# Editing a minibinder against a DUF2442 domain-containing protein

The starting design was an 86-residue helical minibinder set against a DUF2442 domain-containing protein from Alphaproteobacteria. All structures and binding effects described here were computed, not measured.

Target sequence: MPGTVISDENWEEFEPVEAKCSDSELIVVLANGLKLSTPLWWYPPLLEASSDARNQIELSPSGLHWPDLDEDLSIDGMLQGRKYPGAKPPAEAAE

Starting design: SEKLKELKKLLRDAKRDKKLWERGDLSPVFAKIMIIIFKRLMKKVGAVPSKEELKFIEEGAKDPEKFDEVYDKMIKIVEENIKKLQ

Predicted starting complex, target first:
Amino acid sequence: MPGTVISDENWEEFEPVEAKCSDSELIVVLANGLKLSTPLWWYPPLLEASSDARNQIELSPSGLHWPDLDEDLSIDGMLQGRKYPGAKPPAEAAE
Amino acid sequence: SEKLKELKKLLRDAKRDKKLWERGDLSPVFAKIMIIIFKRLMKKVGAVPSKEELKFIEEGAKDPEKFDEVYDKMIKIVEENIKKLQ
Repeated sequence: MPGTVISDENWEEFEPVEAKCSDSELIVVLANGLKLSTPLWWYPPLLEASSDARNQIELSPSGLHWPDLDEDLSIDGMLQGRKYPGAKPPAEAAE
Repeated sequence: SEKLKELKKLLRDAKRDKKLWERGDLSPVFAKIMIIIFKRLMKKVGAVPSKEELKFIEEGAKDPEKFDEVYDKMIKIVEENIKKLQ
């Protein structure tokens, strides 16, 4: 991130306003227009879910919730590059 | 009502943030930010903490070891306000 310090005074600008999954990526749009994209292989329960289930996403000020999967992710975790324990890149990337 | 819908959303969001905190998915800096945001949202939707409750939340927000207790307090305040509308 650039030199801007995220705080309670500017958090509204970093609040998620849209989220969707492609076949390979989780894509989140923040209130300030910034788009975050992370690979789905970071989150095995999402990767293994049906397209319909992983695309039913509830937004909160802190992150995302998948009601059909009972999974949660934070914007903090996405910005920090946090993966689920045991997440493995697709085999083609490993070799 | 609109107030009841807002309170229910706040409750859901607070419970999810507590879950994220408990499993290490929020840093202390972000968890503190969220606690401050929830405090403001509670006031905005009319779930105003008592003087003693506000002090507990504000002092607890300074110490990550207290964050679980702070979340529990905020959740309880919102739940009580929902009950008053039902």

Two binder helices and their connecting loop lay on a largely acidic surface. On helix 1, R12 and R16 formed salt bridges with target E58, D13 rested on target S60, and D17 hydrogen-bonded to target S62. K19, L20 and R23 gathered around target D72. In the loop, D25 hydrogen-bonded to target S74 and R82, and S27 to target D76. On helix 2, F30 met target D76, I33 and I37 touched target W11, and R40 paired with target D8.

Each variant was built on the working design, the best one up to that point. Edits always refer to binder residues.

## 1. D13→F/M34→T

D13→F/M34→T was predicted to destabilize the complex and was dropped. F13 kept the aspartate's contact with target S60 and reached P61 beside it, but the shorter T34 only grazed target S62, where methionine had packed. Binder R40 also lost its salt bridge to target D8. The two edits' effects could not be separated.

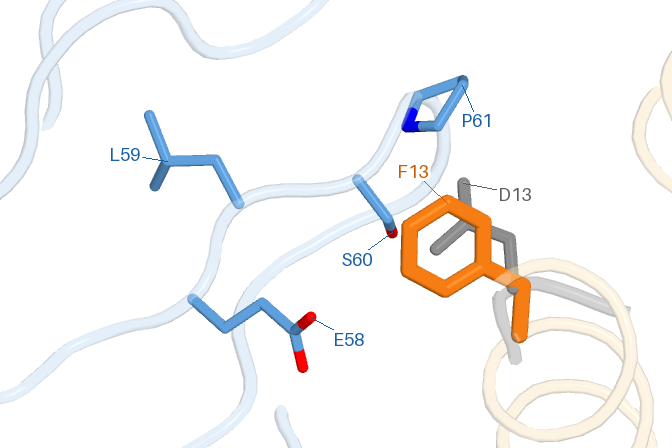
D13→F beside target E58, L59, S60 and P61, with the old side chain gray, the new one orange and target residues blue. These views use one predicted model apiece and draw its polar contacts as dashes; the text follows the consensus of the predictions, so the two can differ.

## 2. R12→K

With R12→K, computed binding went down, so arginine stayed. Lysine preserved the salt bridge to target E58, leaving no clear local explanation. Farther off, binder R16 gained a salt bridge to target D72, while binder I33 lost target I6 and S7, and binder D25 lost its bond to target R82.

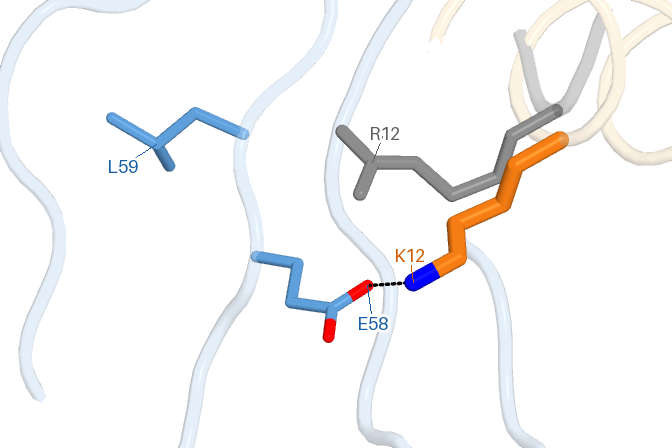
R12→K beside target E58 and L59.

## 3. R16→L

R16→L was expected to enhance affinity and entered the working design. Arginine had paired with target E58 and leaned on H65; leucine instead settled against target G63 and D72. Binder K9 gained a hydrogen bond to the backbone of target L59, and binder V29 reached target S7 and D8. A close fit near target G63 may have been worth more than an exposed salt bridge.

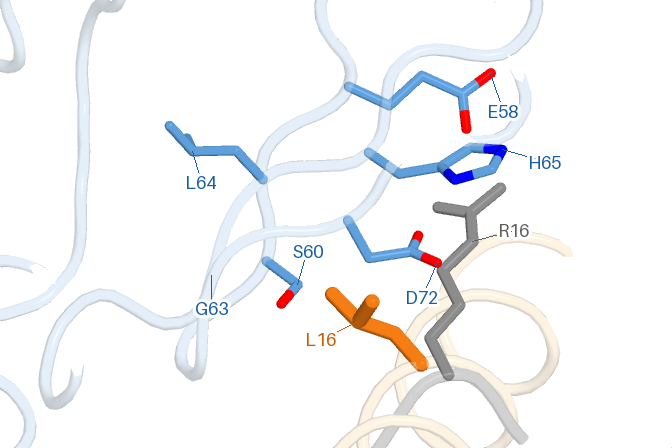
R16→L among target E58, G63, H65 and D72.

## 4. S27→T/I37→V

S27→T/I37→V gave a large predicted loss and was discarded. In the loop, T27 exchanged serine's contact with target T4 for a backbone hydrogen bond to target D76. V37, one carbon smaller than isoleucine, still touched target W11 and P61. Binder V29 and I33 both lost target D8, hinting that helix 2 had shifted, though the contacts did not fully account for so large a loss.

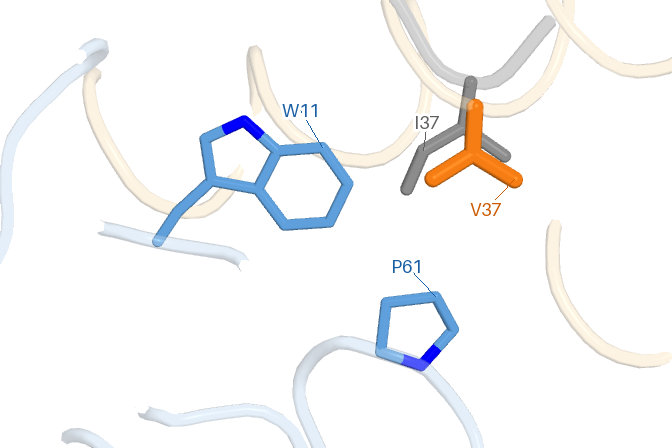
I37→V beside target W11 and P61.

## 5. S27→Q/R40→K

S27→Q/R40→K left computed binding about level, and the working design stood. Q27 lay against target T4 as serine had. On helix 2, K40 made no lasting contact, whereas arginine had paired with target E12. That salt bridge appeared dispensable, unless the loop edit compensated for it.

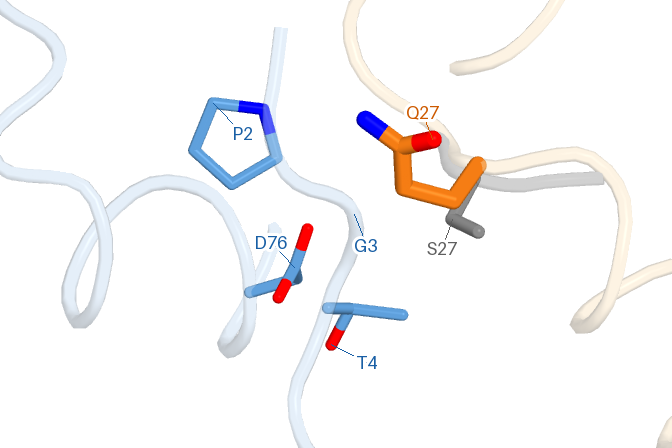
S27→Q near target P2, G3, T4 and D76.

## 6. D13→W/F67→H

D13→W/F67→H outperformed the working design in silico, and both edits were carried forward. Aspartate had touched only target S60, while tryptophan covered both S60 and P61; aromatic faces often stack well on proline rings. Position 67, on helix 4, had no stable target contact before or after. W13 was thus the likelier contributor, although it was not tested alone, and F13 had reached the same pair in the unfavorable variant 1.

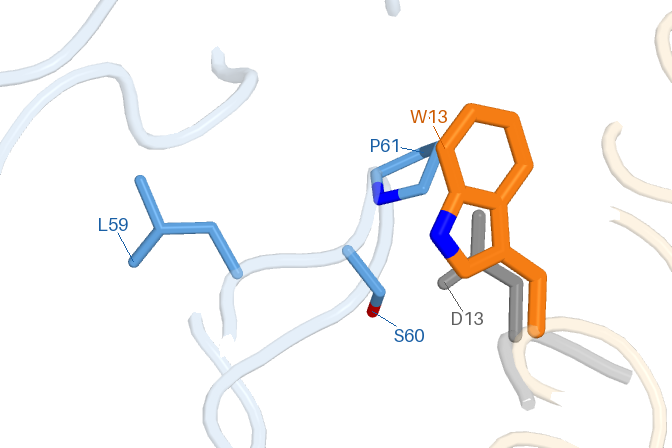
D13→W beside target L59, S60 and P61.

## 7. L16→K/F30→A

L16→K/F30→A was predicted to be roughly neutral and was not adopted. K16 retained leucine's contacts, extended along target L64 and H65, and hydrogen-bonded to target S62 and the L73 backbone. A30 gave up all of phenylalanine's packing against target I6, S62 and D76. A gain on helix 1 may have offset a loss on helix 2.

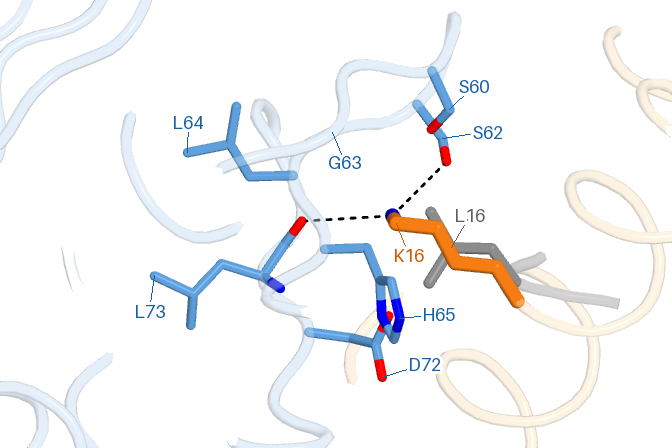
L16→K among target S62, G63, L64, H65, D72 and L73.

## 8. L26→T/I37→V

L26→T/I37→V was expected to reduce affinity and was set aside. Loop residue L26 had brushed target S62, S74 and R82; threonine brushed only S74. V37 held on to target W11 but lost P61. Together with variant 4, this suggested that isoleucine's extra bulk was useful, though a loop edit accompanied the valine both times.

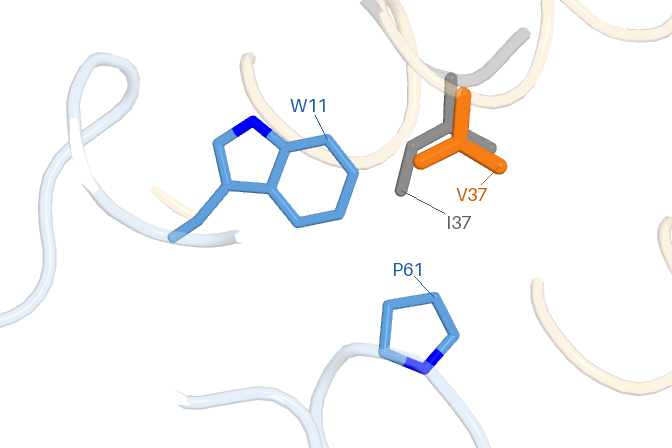
I37→V next to target W11 and P61.

## 9. F30→R/Y71→R

With F30→R/Y71→R, computed binding went up, and both edits joined the working design. Like phenylalanine, R30 packed against target I6 and D76, but it added a salt bridge to that aspartate and a hydrogen bond to the backbone of target P61. Binder R23 also gained a salt bridge to target D72.

Arginine's long stem and charged tip plausibly suited this partly nonpolar, partly acidic patch. Position 71 on helix 4 had no persistent target contact either way, but its added positive charge could have helped from a distance.

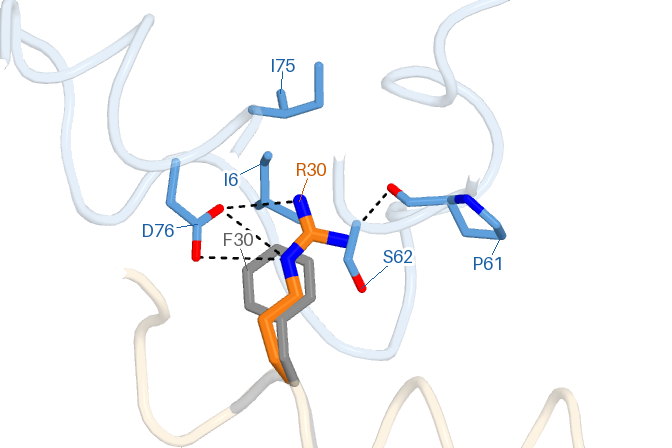
F30→R among target I6, P61, S62 and D76.

## 10. D17→I/L20→E

D17→I/L20→E was predicted to destabilize the complex severely and was rejected. D17 had hydrogen-bonded to target S62, and L20 had nestled among target S62, D72, L73 and S74. The variant could not be placed reliably, so its contacts were unknown. Isoleucine's side chain cannot hydrogen-bond, and glutamate would bring negative charge near target D72; either might have contributed.

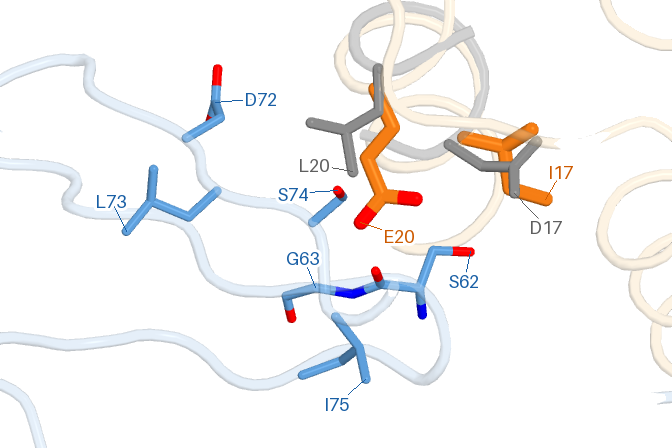
D17→I/L20→E overlaid on the working design's pose, near target S62, D72, L73 and S74.

## 11. S27→K/R30→L

S27→K/R30→L underperformed by a wide margin in silico and was not kept. K27 touched target G3 in place of the backbone hydrogen bond to target D76. L30 still lay against target I6 and D76 but could make neither of arginine's polar bonds. Both edits thus removed bonds to the same target aspartate, a plausible source of the loss. Binder R23's salt bridge to target D72 also disappeared.

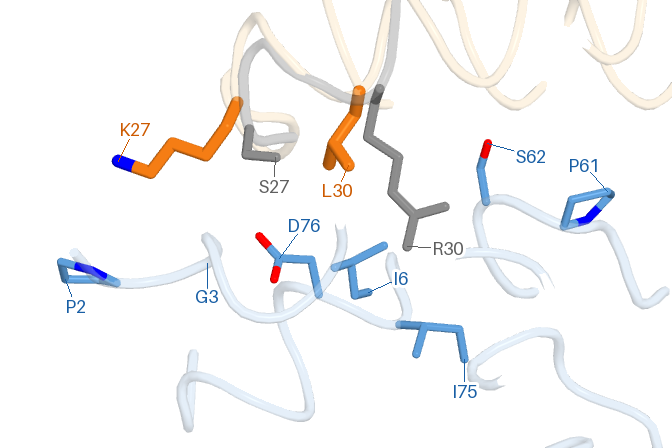
S27→K/R30→L near target G3, I6, P61 and D76.

## 12. L20→N/L26→H

L20→N/L26→H brought a steep predicted loss, and both leucines stayed. No trustworthy arrangement of the complex emerged. L26 had only skimmed the target, whereas L20 had packed against the strand at target D72 to S74. The polar amide at position 20 was therefore the stronger suspect, though histidine could not be cleared.

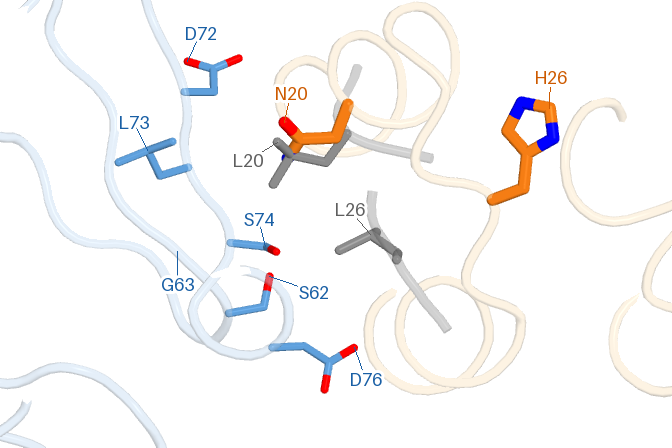
L20→N/L26→H near target S62, D72, L73, S74 and D76.

## 13. L20→K

L20→K alone sent computed binding sharply down and was discarded. Again the binder's placement was too uncertain to read contacts from. A positive charge might have seemed a match for target D72, but leucine had also covered target S62, L73 and S74. The site probably needed compact nonpolar packing, and burying a charge there would be costly.

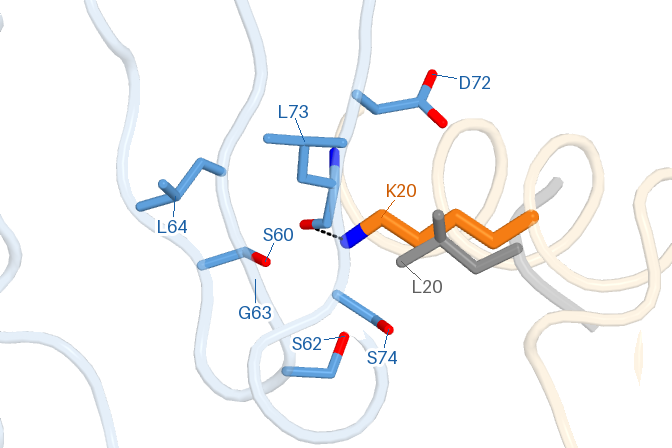
L20→K among target S62, G63, D72, L73 and S74.

## 14. D25→T/L26→Q

D25→T/L26→Q was expected to reduce affinity greatly, so the loop stayed as it was. T25 kept the backbone hydrogen bond to target S74 but merely rested against target R82, which aspartate had held by a salt bridge and a backbone hydrogen bond. Q26 replaced leucine's light contacts with a hydrogen bond to target S74. That new bond apparently did not repay what was lost.

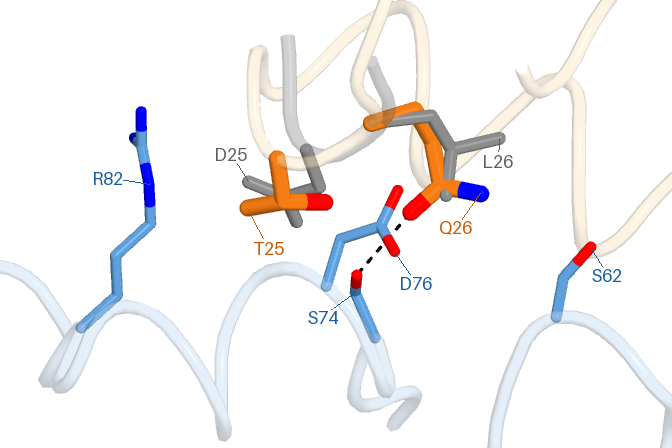
D25→T/L26→Q beside target S62, S74, D76 and R82.

## 15. K19→Y/D25→Y

K19→Y/D25→Y fell far below the working design in silico and was dropped. K19 had formed salt bridges with target D70 and D72, and D25 with target R82. The variant yielded no dependable model of the complex. Replacing two complementary charges with bulky neutral rings was a likely cause, with each edit's share unknown.

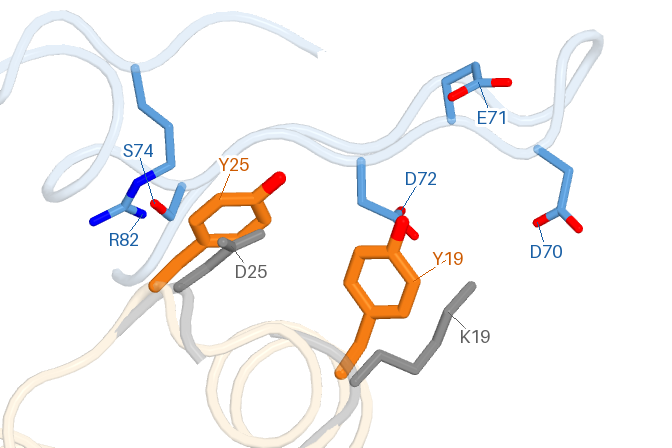
K19→Y/D25→Y overlaid on the working design's pose, near target D70, D72, S74 and R82.

## 16. K19→R/L20→E

For K19→R/L20→E the predicted loss was large, and neither edit was retained. The binding geometry was unresolved. Arginine could in principle have preserved lysine's pairing with target D70 and D72, whereas glutamate replaced leucine's packing with a like charge near those acids. Position 20 seemed the likelier cause, in line with variant 13.

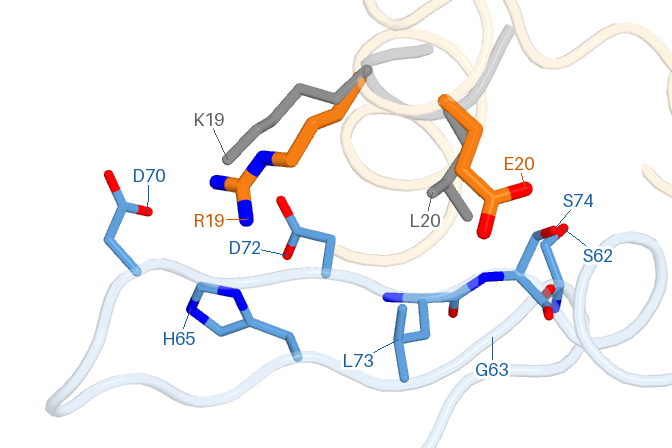
K19→R/L20→E overlaid on the working design's pose, near target S62, D70, D72 and S74.

## 17. V29→E/R30→Q

V29→E/R30→Q was predicted to destabilize the complex strongly and was rejected. Valine had packed against target S7 and D8; glutamate kept the first contact but put its negative charge close to the aspartate. Q30 still touched target D76, without arginine's salt bridge or its contacts with target I6 and P61. Binder S27 lost its bond to target D76 as well. Added repulsion and lost attraction probably combined.

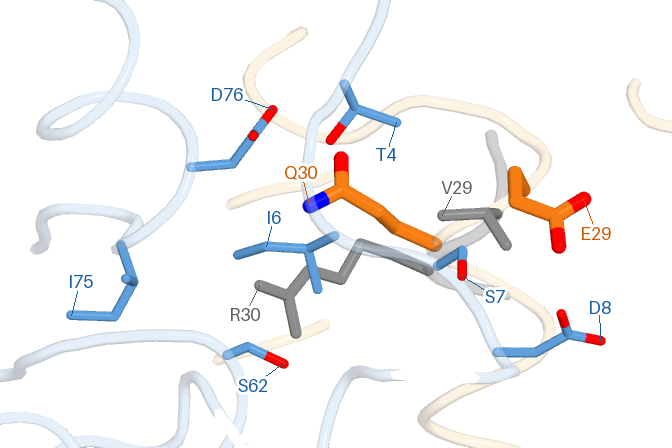
V29→E/R30→Q near target I6, S7, D8 and D76.

## The final design

The best design was variant 9, carrying D13→W/R16→L/F30→R/F67→H/Y71→R. It far outperformed the starting design in silico, and its interface was predicted with confidence.

Final design: SEKLKELKKLLRWAKLDKKLWERGDLSPVRAKIMIIIFKRLMKKVGAVPSKEELKFIEEGAKDPEKHDEVRDKMIKIVEENIKKLQ

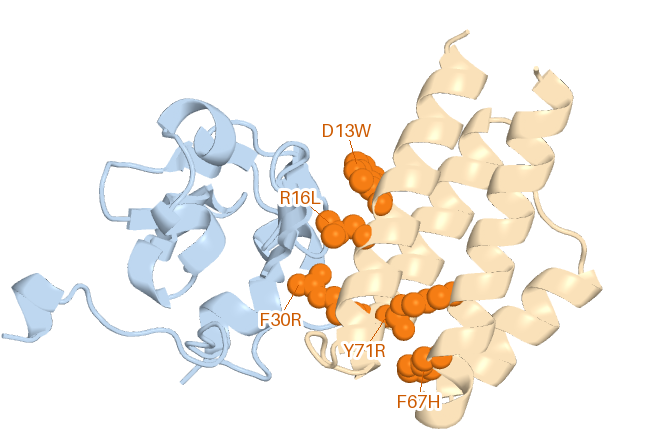
The whole final complex, with the target pale blue, the binder pale orange and side chains that differ from the start as orange spheres.

## What this target wants from a binder

On helix 1, the predictions favored close packing bordered by positive charge. Binder L20 was the clearest requirement: every variant with a polar or charged replacement suffered a large predicted loss, including lysine alone. At position 16, leucine against target G63 and D72 beat arginine, while lysine remained a possibility. Tryptophan at 13, over target S60 and P61, was favored as part of a pair of edits. The best model also kept binder D17 bonded to target S62, K19 paired with target D70 and D72, and R23 with target D72.

In the loop, the predictions favored an acid at binder position 25, facing target R82, and backbone hydrogen bonds to target S74 and D76. On helix 2, they favored arginine at 30 beside target D76, followed along the surface by nonpolar V29, I33, I36 and I37 against target S7, D8 and W11. Binder R40's salt bridge seemed less important, and H67 and R71 had no demonstrated role.

The predictions argued against charge or polarity at binder position 20 and lysine at 12. On the less certain evidence of paired edits, they also argued against removing the acid at 25, adding one at 29 near target D8, replacing R30 with leucine or glutamine, and trimming I37 to valine.